Designing a minibinder against a bacterial DUF86 domain-containing protein

The target is a bacterial DUF86 domain-containing protein: MSRDWTLLLEDILDACRLVEQFTAGISKKAFGRDVLVFHANVRNLDIIGEATKQPPDDVKTRMPEVDWRGAARFRDVIAHRYFALDPEVVWDIVKTKIPGLKQATARLLAEMDQNDFQGGGS

The starting binder is: MSKEDREELEKLAKEIAKLLKEAREKKGVDKEKYKELLRQAIEKAEKMEKILEKNGKKYSKSMWEFLKQLMKNVLEEEDKQ

This is the structural model for those sequences.
Amino acid sequence: MSRDWTLLLEDILDACRLVEQFTAGISKKAFGRDVLVFHANVRNLDIIGEATKQPPDDVKTRMPEVDWRGAARFRDVIAHRYFALDPEVVWDIVKTKIPGLKQATARLLAEMDQNDFQGGGS
Amino acid sequence: MSKEDREELEKLAKEIAKLLKEAREKKGVDKEKYKELLRQAIEKAEKMEKILEKNGKKYSKSMWEFLKQLMKNVLEEEDKQ
């Protein structure tokens, strides 16, 4: 069975970067009114939430700075439409949770490139 | 994935983000420029999807497919006025 945890972490990192790129230079109010930006970020957060469920425990323990339960919780919020896709809730997640997840994911990917492929080759 | 593919994906993502930022500034101001910027972003998203599919990047491909379809829907609404 092929292990795709590297690809999964890359997908998480890409989604985090895109969320930040899409929200760069806009106000919270403009974020809620821009159909493309708002829905793209809701989709990105949905993907991030789903992807953060997949890593096994040993991968998650290598990212202790990530609030794994919080990541799963915001996926549940979006999936249940509990806040009716409230732009302020989505904005808060973007501004308070995504930077830390991005940083931790980038760090782990860099460590995996050094360690995971040294013994197996490319 | 190859270094070339990774660099191309990063370039395309930055270009799309820039196109969408510019499109936001033209929405309600210059309808034809708004639509042109969206068409350019759609074309680049299609390139993203091909590279992502080739490299087994399932979640990223789905993300860009969704964004592309959203942009197409917005274009259709602009054509209807």

All structures here are predicted by computer, and every outcome is calculated from their interfaces rather than measured.

What happens if we change M to V at position 71, in the binder's third helix?

Prediction: The mutation is computed to be unfavorable. M71 rests against target L36, which the shorter valine may struggle to reach, though the variant cannot be placed reliably on the target. The starting design remains our baseline.

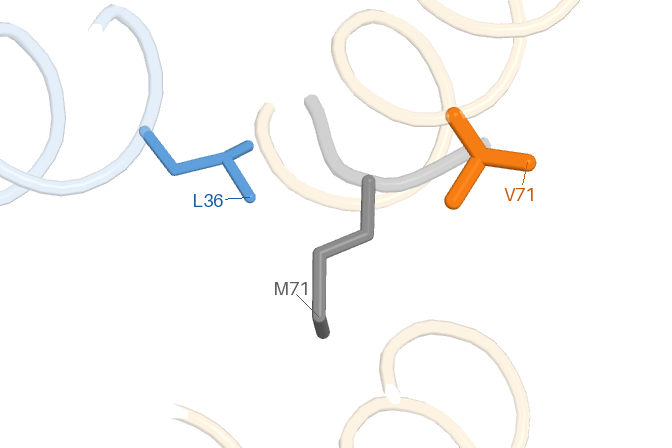
M to V at position 71 near L36, overlaid on the earlier pose, with the old side chain gray, the new orange and the target blue. Only one of the repeated predictions is pictured each time, with dashes for its possible hydrogen bonds; the text follows the consensus of the predictions, so the two can differ.

How does the binder respond to A to S at position 13, in its first helix, together with K to S at position 57, in a loop?

Prediction: The effect is strongly positive, and the pair enters the baseline. S13 hydrogen bonds to target Q21, which alanine only grazes. S57 gives up lysine's salt bridges to target D11 and D14, while binder R6 picks up one to D14. Either mutation, or both, could account for the gain.

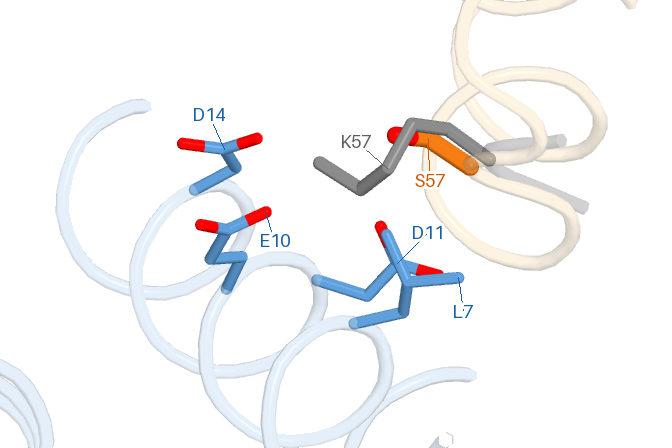
K to S at position 57, with target L7, E10, D11 and D14.

Does an extra methyl group matter, with S to T at position 60 in the third helix?

Prediction: This step is computed to be neutral, so serine stays. S60 hydrogen bonds to target D11 and D14, and threonine only to D11. New packing of binder W64 and F66 against target F22 and H39 may compensate.

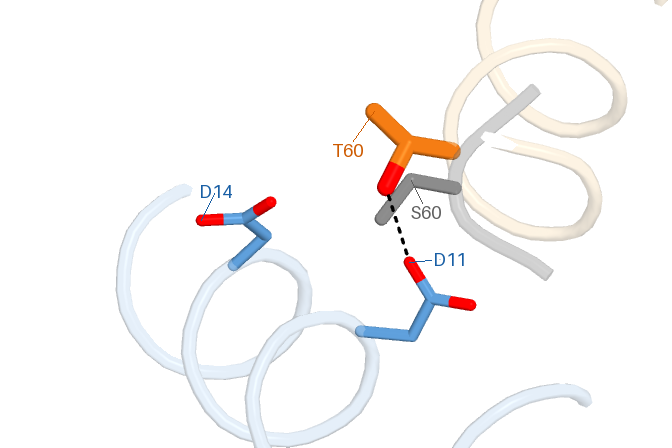
S to T at position 60, with target D11 and D14.

What if we combine A to E at position 17, R to K at 24, K to P at 58 and Y to R at 59, across the first and third helices?

Prediction: The combination is strongly unfavorable and is dropped. In the baseline, A17 nestles against target Q21 and F22, and Y59 covers a patch including target L8, I47 and A51. Charges may suit these spots poorly, and proline may distort the helix, but there is no dependable pose to check this against.

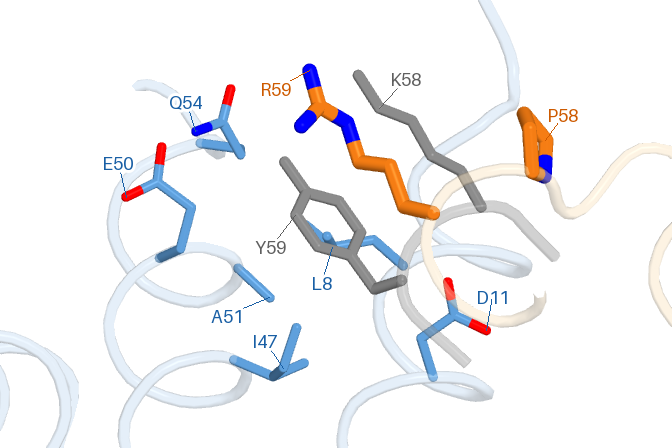
Y to R at position 59 and K to P at 58, overlaid on the earlier pose near target L8, D11 and I47.

What does an aromatic ring do in the third helix, with M to F at position 63?

Prediction: The effect is positive, and F63 joins the baseline. Methionine contacts target L18, N44 and I47. Phenylalanine leaves I47 but adds F22, A40 and R43, and binder W64 and F66 gain packing too. The broad, rigid ring probably fills the space between the target's helices more completely.

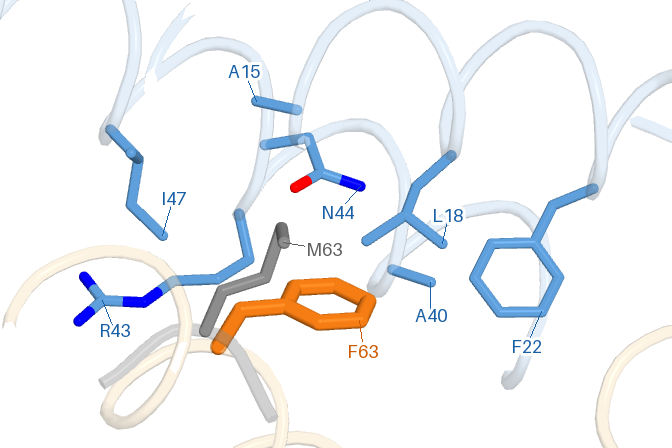
M to F at position 63, among target L18, F22, A40, R43, N44 and I47.

How about removing a charge from the first helix, with K to Q at position 18?

Prediction: Essentially nothing changes, and the baseline stands. Neither side chain keeps a consistent contact with the target.

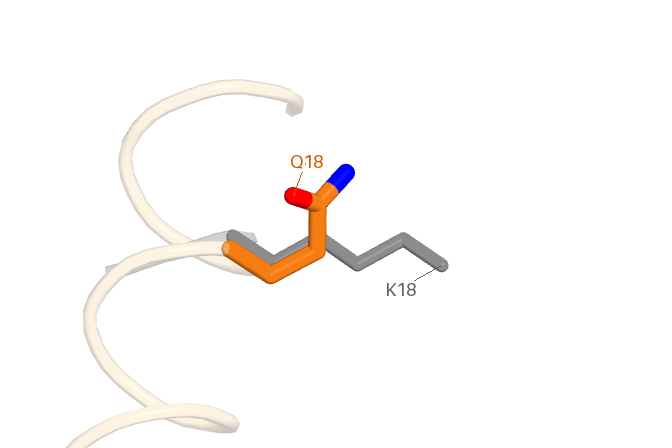
K to Q at position 18, with no target residue close enough to draw.

What follows from R to Y at position 24, in the first helix, with L to F at position 70, in the third?

Prediction: The pair is computed to be unfavorable and is set aside. F70 keeps target L36 and adds V35 and H39. Y24 lies against target R33 and D34 but loses arginine's salt bridge to D34 and its packing with I26. That loss may outweigh the added contact.

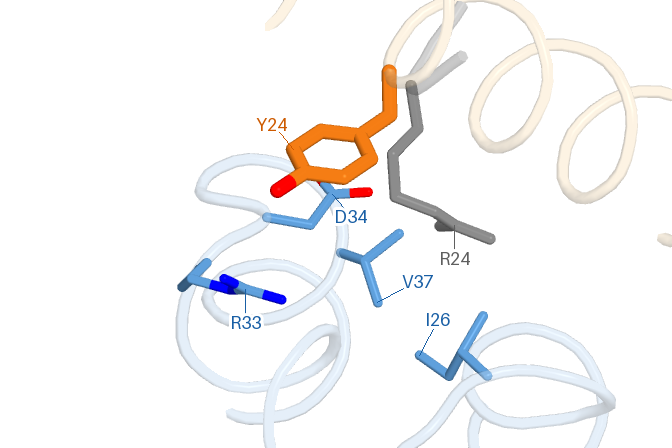
R to Y at position 24, with target I26, R33 and D34.

Does reversing a charge in the second helix, E to K at position 53, make a difference?

Prediction: The result is about level with the baseline, so E53 stays. Binder S57 gains a hydrogen bond to target D11, but neither residue at position 53 steadily engages the target.

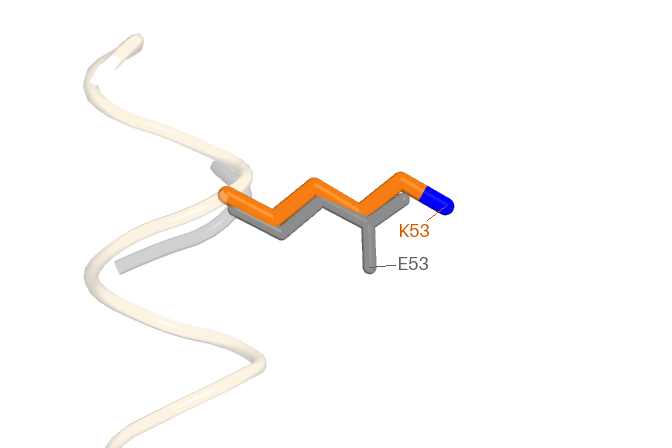
E to K at position 53, with no target residue in drawing range.

What if one positive side chain replaces another, with R to K at position 24 alone?

Prediction: The effect is negative, and arginine stays. R24 lies against target I26 and D34 and forms a salt bridge with the latter, whereas lysine only brushes D34. Binder W64 and L67 also lose their packing with target F22. Charge alone seems insufficient, perhaps because arginine's longer reach and flat tip let it pack and pair at once.

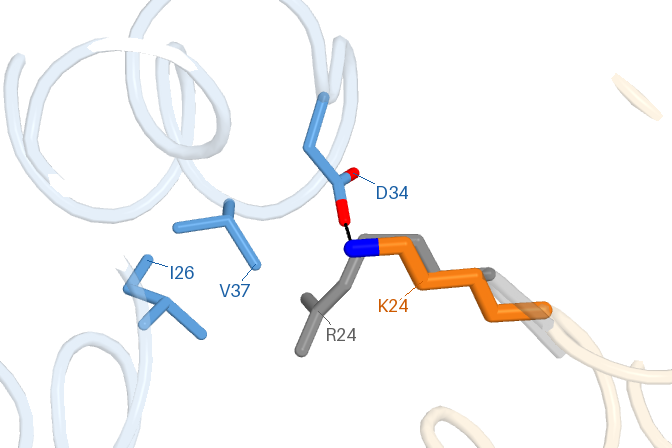
R to K at position 24, with target I26, D34 and V37.

Where does R to K at position 6, early in the first helix, take us when paired with F to I at position 63?

Prediction: This step is computed to be highly unfavorable, and neither mutation is kept. K6 loses arginine's salt bridge to target D14. I63 meets target A15, N44 and I47, giving up the ring's contacts with L18, F22, A40 and R43. Both losses may contribute.

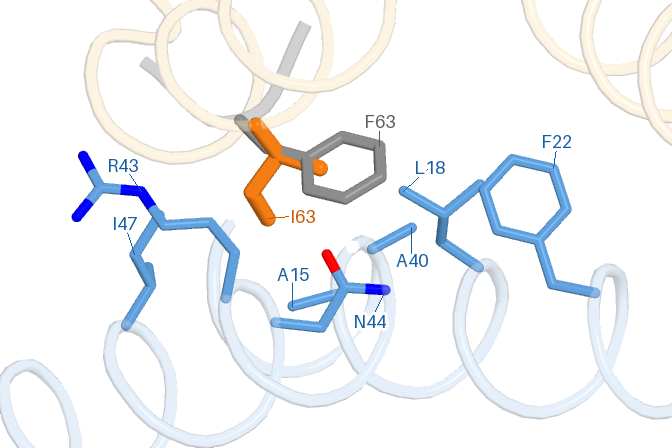
F to I at position 63, among target A15, L18, F22, N44 and I47.

What comes of changing R to K at position 24, Y to D at 59, F to W at 63 and L to N at 70 together?

Prediction: A large negative effect leaves the baseline in place. The binder is modelled on a different surface, with W63 against target F74 and I93, K24 by target R81 and Y82, and N70 near target F83. D59 has no lasting partner. The move suggests that the original fit is disrupted, so these fresh contacts need not mean progress.

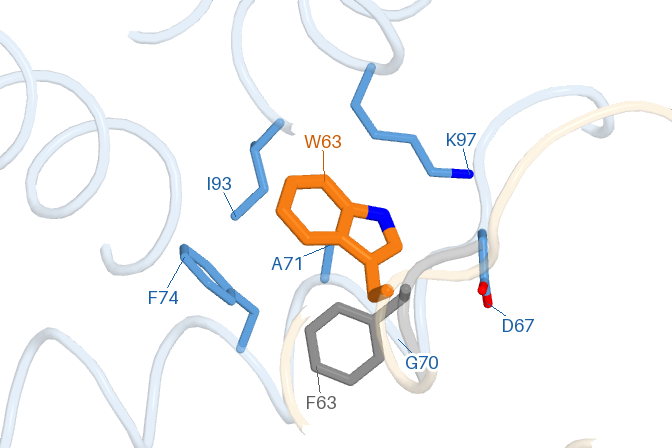
F to W at position 63, with the old binder overlaid on the new pose near target D67, F74, I93 and K97.

And what about F to A at position 63 by itself?

Prediction: The mutation is strongly unfavorable, so F63 stays. Alanine only skims target N44 and I47, and new hydrogen bonds from binder S57 and the K58 backbone to target D11 do not make up the difference. This step isolates the ring, whose removal presumably leaves a cavity.

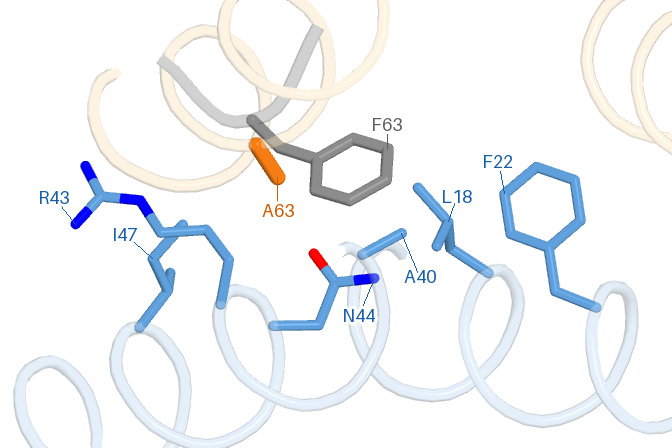
F to A at position 63, among target L18, F22, A40, R43, N44 and I47.

How does the first helix take R to P at position 6, I to Y at 16, L to D at 20 and R to E at 24?

Prediction: The effect is sharply negative, and the set is discarded. No trustworthy placement emerges, so we can only reason from the baseline. D20 would put a charge where leucine meets target F22, and E24 would face the like charge of target D34. Proline may also strain the helix.

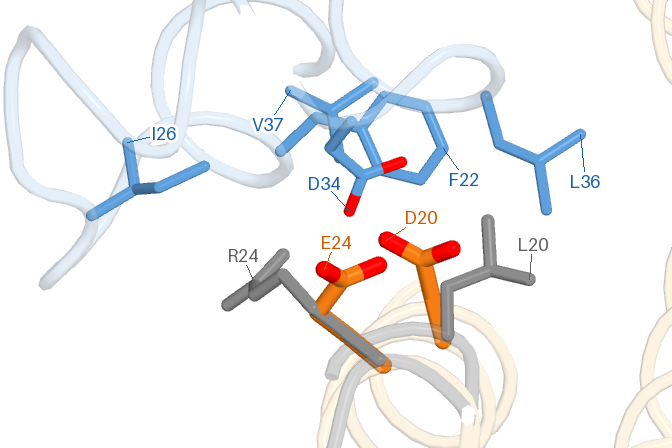
R to E at position 24 and L to D at 20, overlaid on the earlier pose near target F22, I26 and D34.

What happens when R to Y at position 24 meets F to I at position 63?

Prediction: Together they are computed to be very unfavorable, and the baseline holds. Y24 touches target D34 without a salt bridge, while I63 again trades the target's L18 and F22 region for A15 and I47. Two anchoring points appear to be weakened at once.

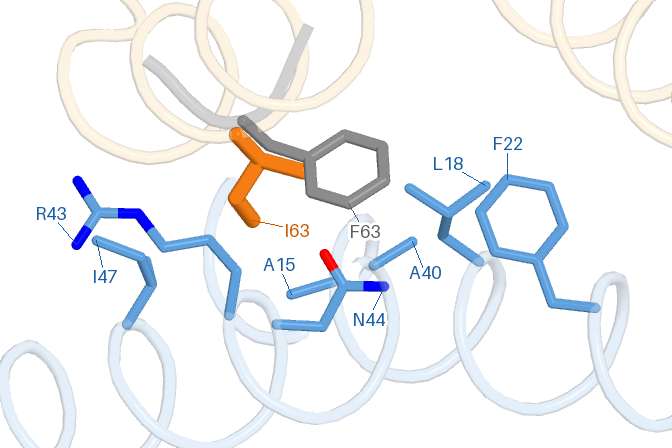
F to I at position 63, with target A15, L18, F22, A40 and I47.

What does L to G at position 70, in the third helix, do?

Prediction: It has a large negative effect, so leucine is retained. L70 sits against target L36, which glycine hardly reaches. The cost probably reflects both lost hydrophobic contact and glycine's tendency to loosen helices.

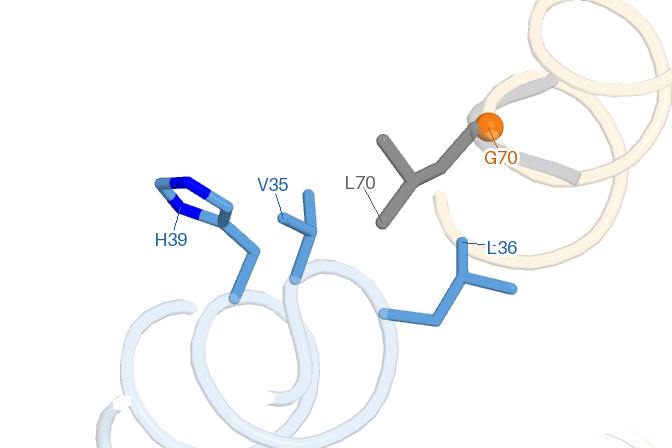
L to G at position 70, with target V35, L36 and H39.

How does L to H at position 38, in the second helix, turn out?

Prediction: The mutation is unfavorable and is not kept. L38 only grazes target L36, and histidine makes no persistent contact. Elsewhere, binder L20 loses target F22, although binder S57 and L67 gain contacts. The interface offers no clear explanation, but a more polar residue might disturb the binder's own packing.

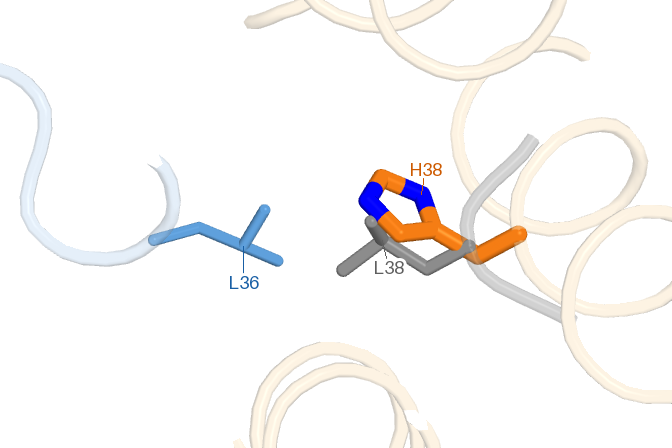
L to H at position 38, with target L36.

What should we expect from L to Y at position 9, in the first helix, plus F to Y at 66, E to V at 78 and D to E at 79, in the third?

Prediction: The set is computed to be favorable and becomes the baseline. Unlike leucine, Y9 reaches target D14, both packing and hydrogen bonding there. Y66 keeps the contacts with target H39 and R43, while positions 78 and 79 remain off the interface. Binder I16 gains packing with target F22 and S57 a hydrogen bond to target D11, but binder R6 loses its bridge to D14 and Y59 sheds some contacts. Y9 is a plausible source of the gain, though this step does not isolate it.

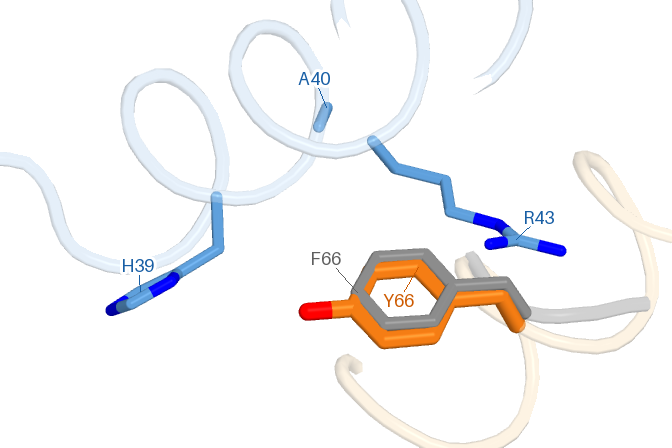
F to Y at position 66, with target H39, A40 and R43.

What about S to A at position 62 with M to E at position 71, both in the third helix?

Prediction: The effect is strongly negative, and the baseline is unchanged. Alanine cannot supply serine's hydrogen bond to target R43, and glutamate would bring a charge to methionine's place beside target L36. These reasons are tentative because the variant's pose is uncertain.

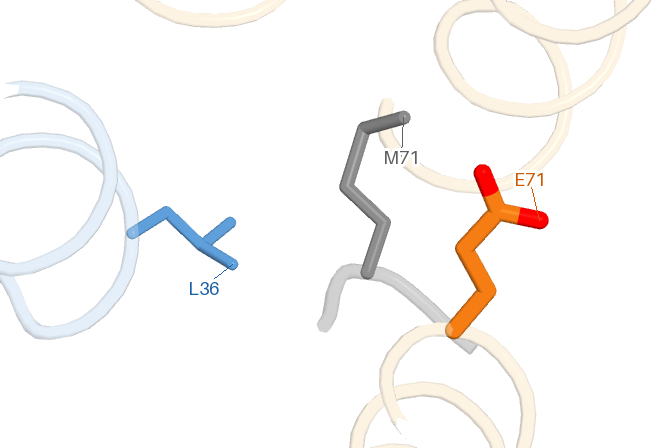
M to E at position 71, overlaid on the earlier pose near target L36.

How does the first helix fare with Y to F at position 9, S to A at 13, L to Y at 20 and R to W at 24?

Prediction: This step is computed to be highly unfavorable, and nothing is carried forward. F9 and A13 lose the hydrogen bonds to target D14 and Q21, and W24 loses the salt bridge to target D34. Y20 adds contact with target V37 and a hydrogen bond to the L36 backbone, while binder R6 and K27 form salt bridges to target D14 and D34. These gains apparently cannot replace the original polar pairings.

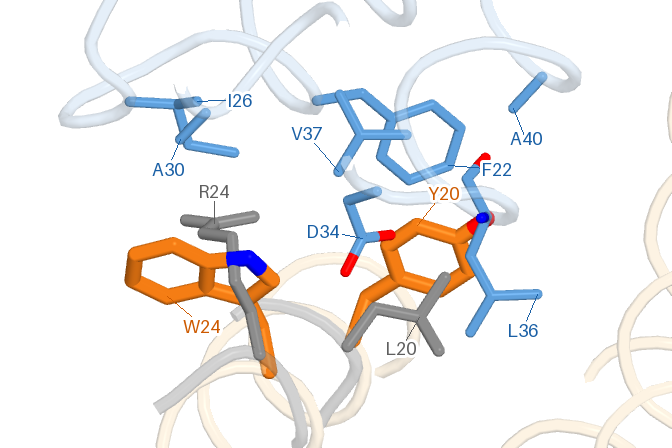
L to Y at position 20 and R to W at 24, with target F22, I26, D34, L36 and V37.

The best design overall carries Y9, S13, S57, F63, Y66, V78 and E79. It is computed to be far more favorable than the start, with a confidently predicted interface. Its sequence is: MSKEDREEYEKLSKEIAKLLKEAREKKGVDKEKYKELLRQAIEKAEKMEKILEKNGSKYSKSFWEYLKQLMKNVLEEVEKQ

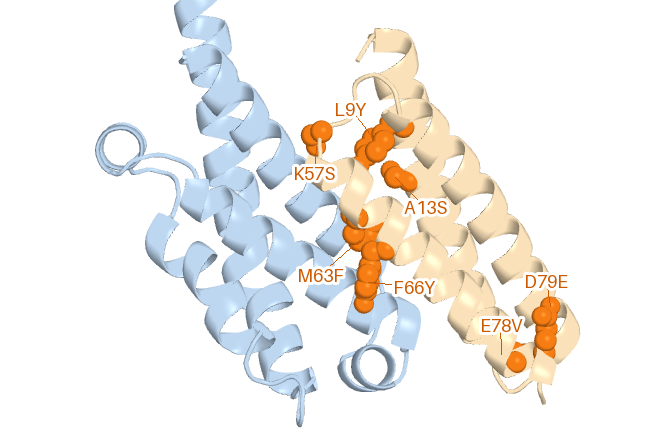
The final complex, with the target pale blue, the binder pale orange and side chains that differ from the start as orange spheres.

So what does this target want from a binder? The predictions favor a hydrophobic face built from the first and third helices. Phenylalanine at position 63 fits among target L18, F22, A40, R43 and N44, and outperforms both methionine and alanine. Binder I16, A17, L20, W64 and L67 gather around target F22, while L70 and M71 supply sizeable nonpolar side chains against target L36.

Around that face, the predictions favor specific polar partners, most clearly arginine at position 24 for target D34. Binder Y9, S13 and S62 hydrogen bond to target D14, Q21 and R43 respectively, and Y59 covers target I47 and A51, though the evidence for these comes only from combined mutations. The computed results argue against shrinking positions 63, 70 or 71, replacing R24 even with lysine, or putting histidine at 38. Less directly, they also discourage adding charges to the hydrophobic face or prolines to the helices.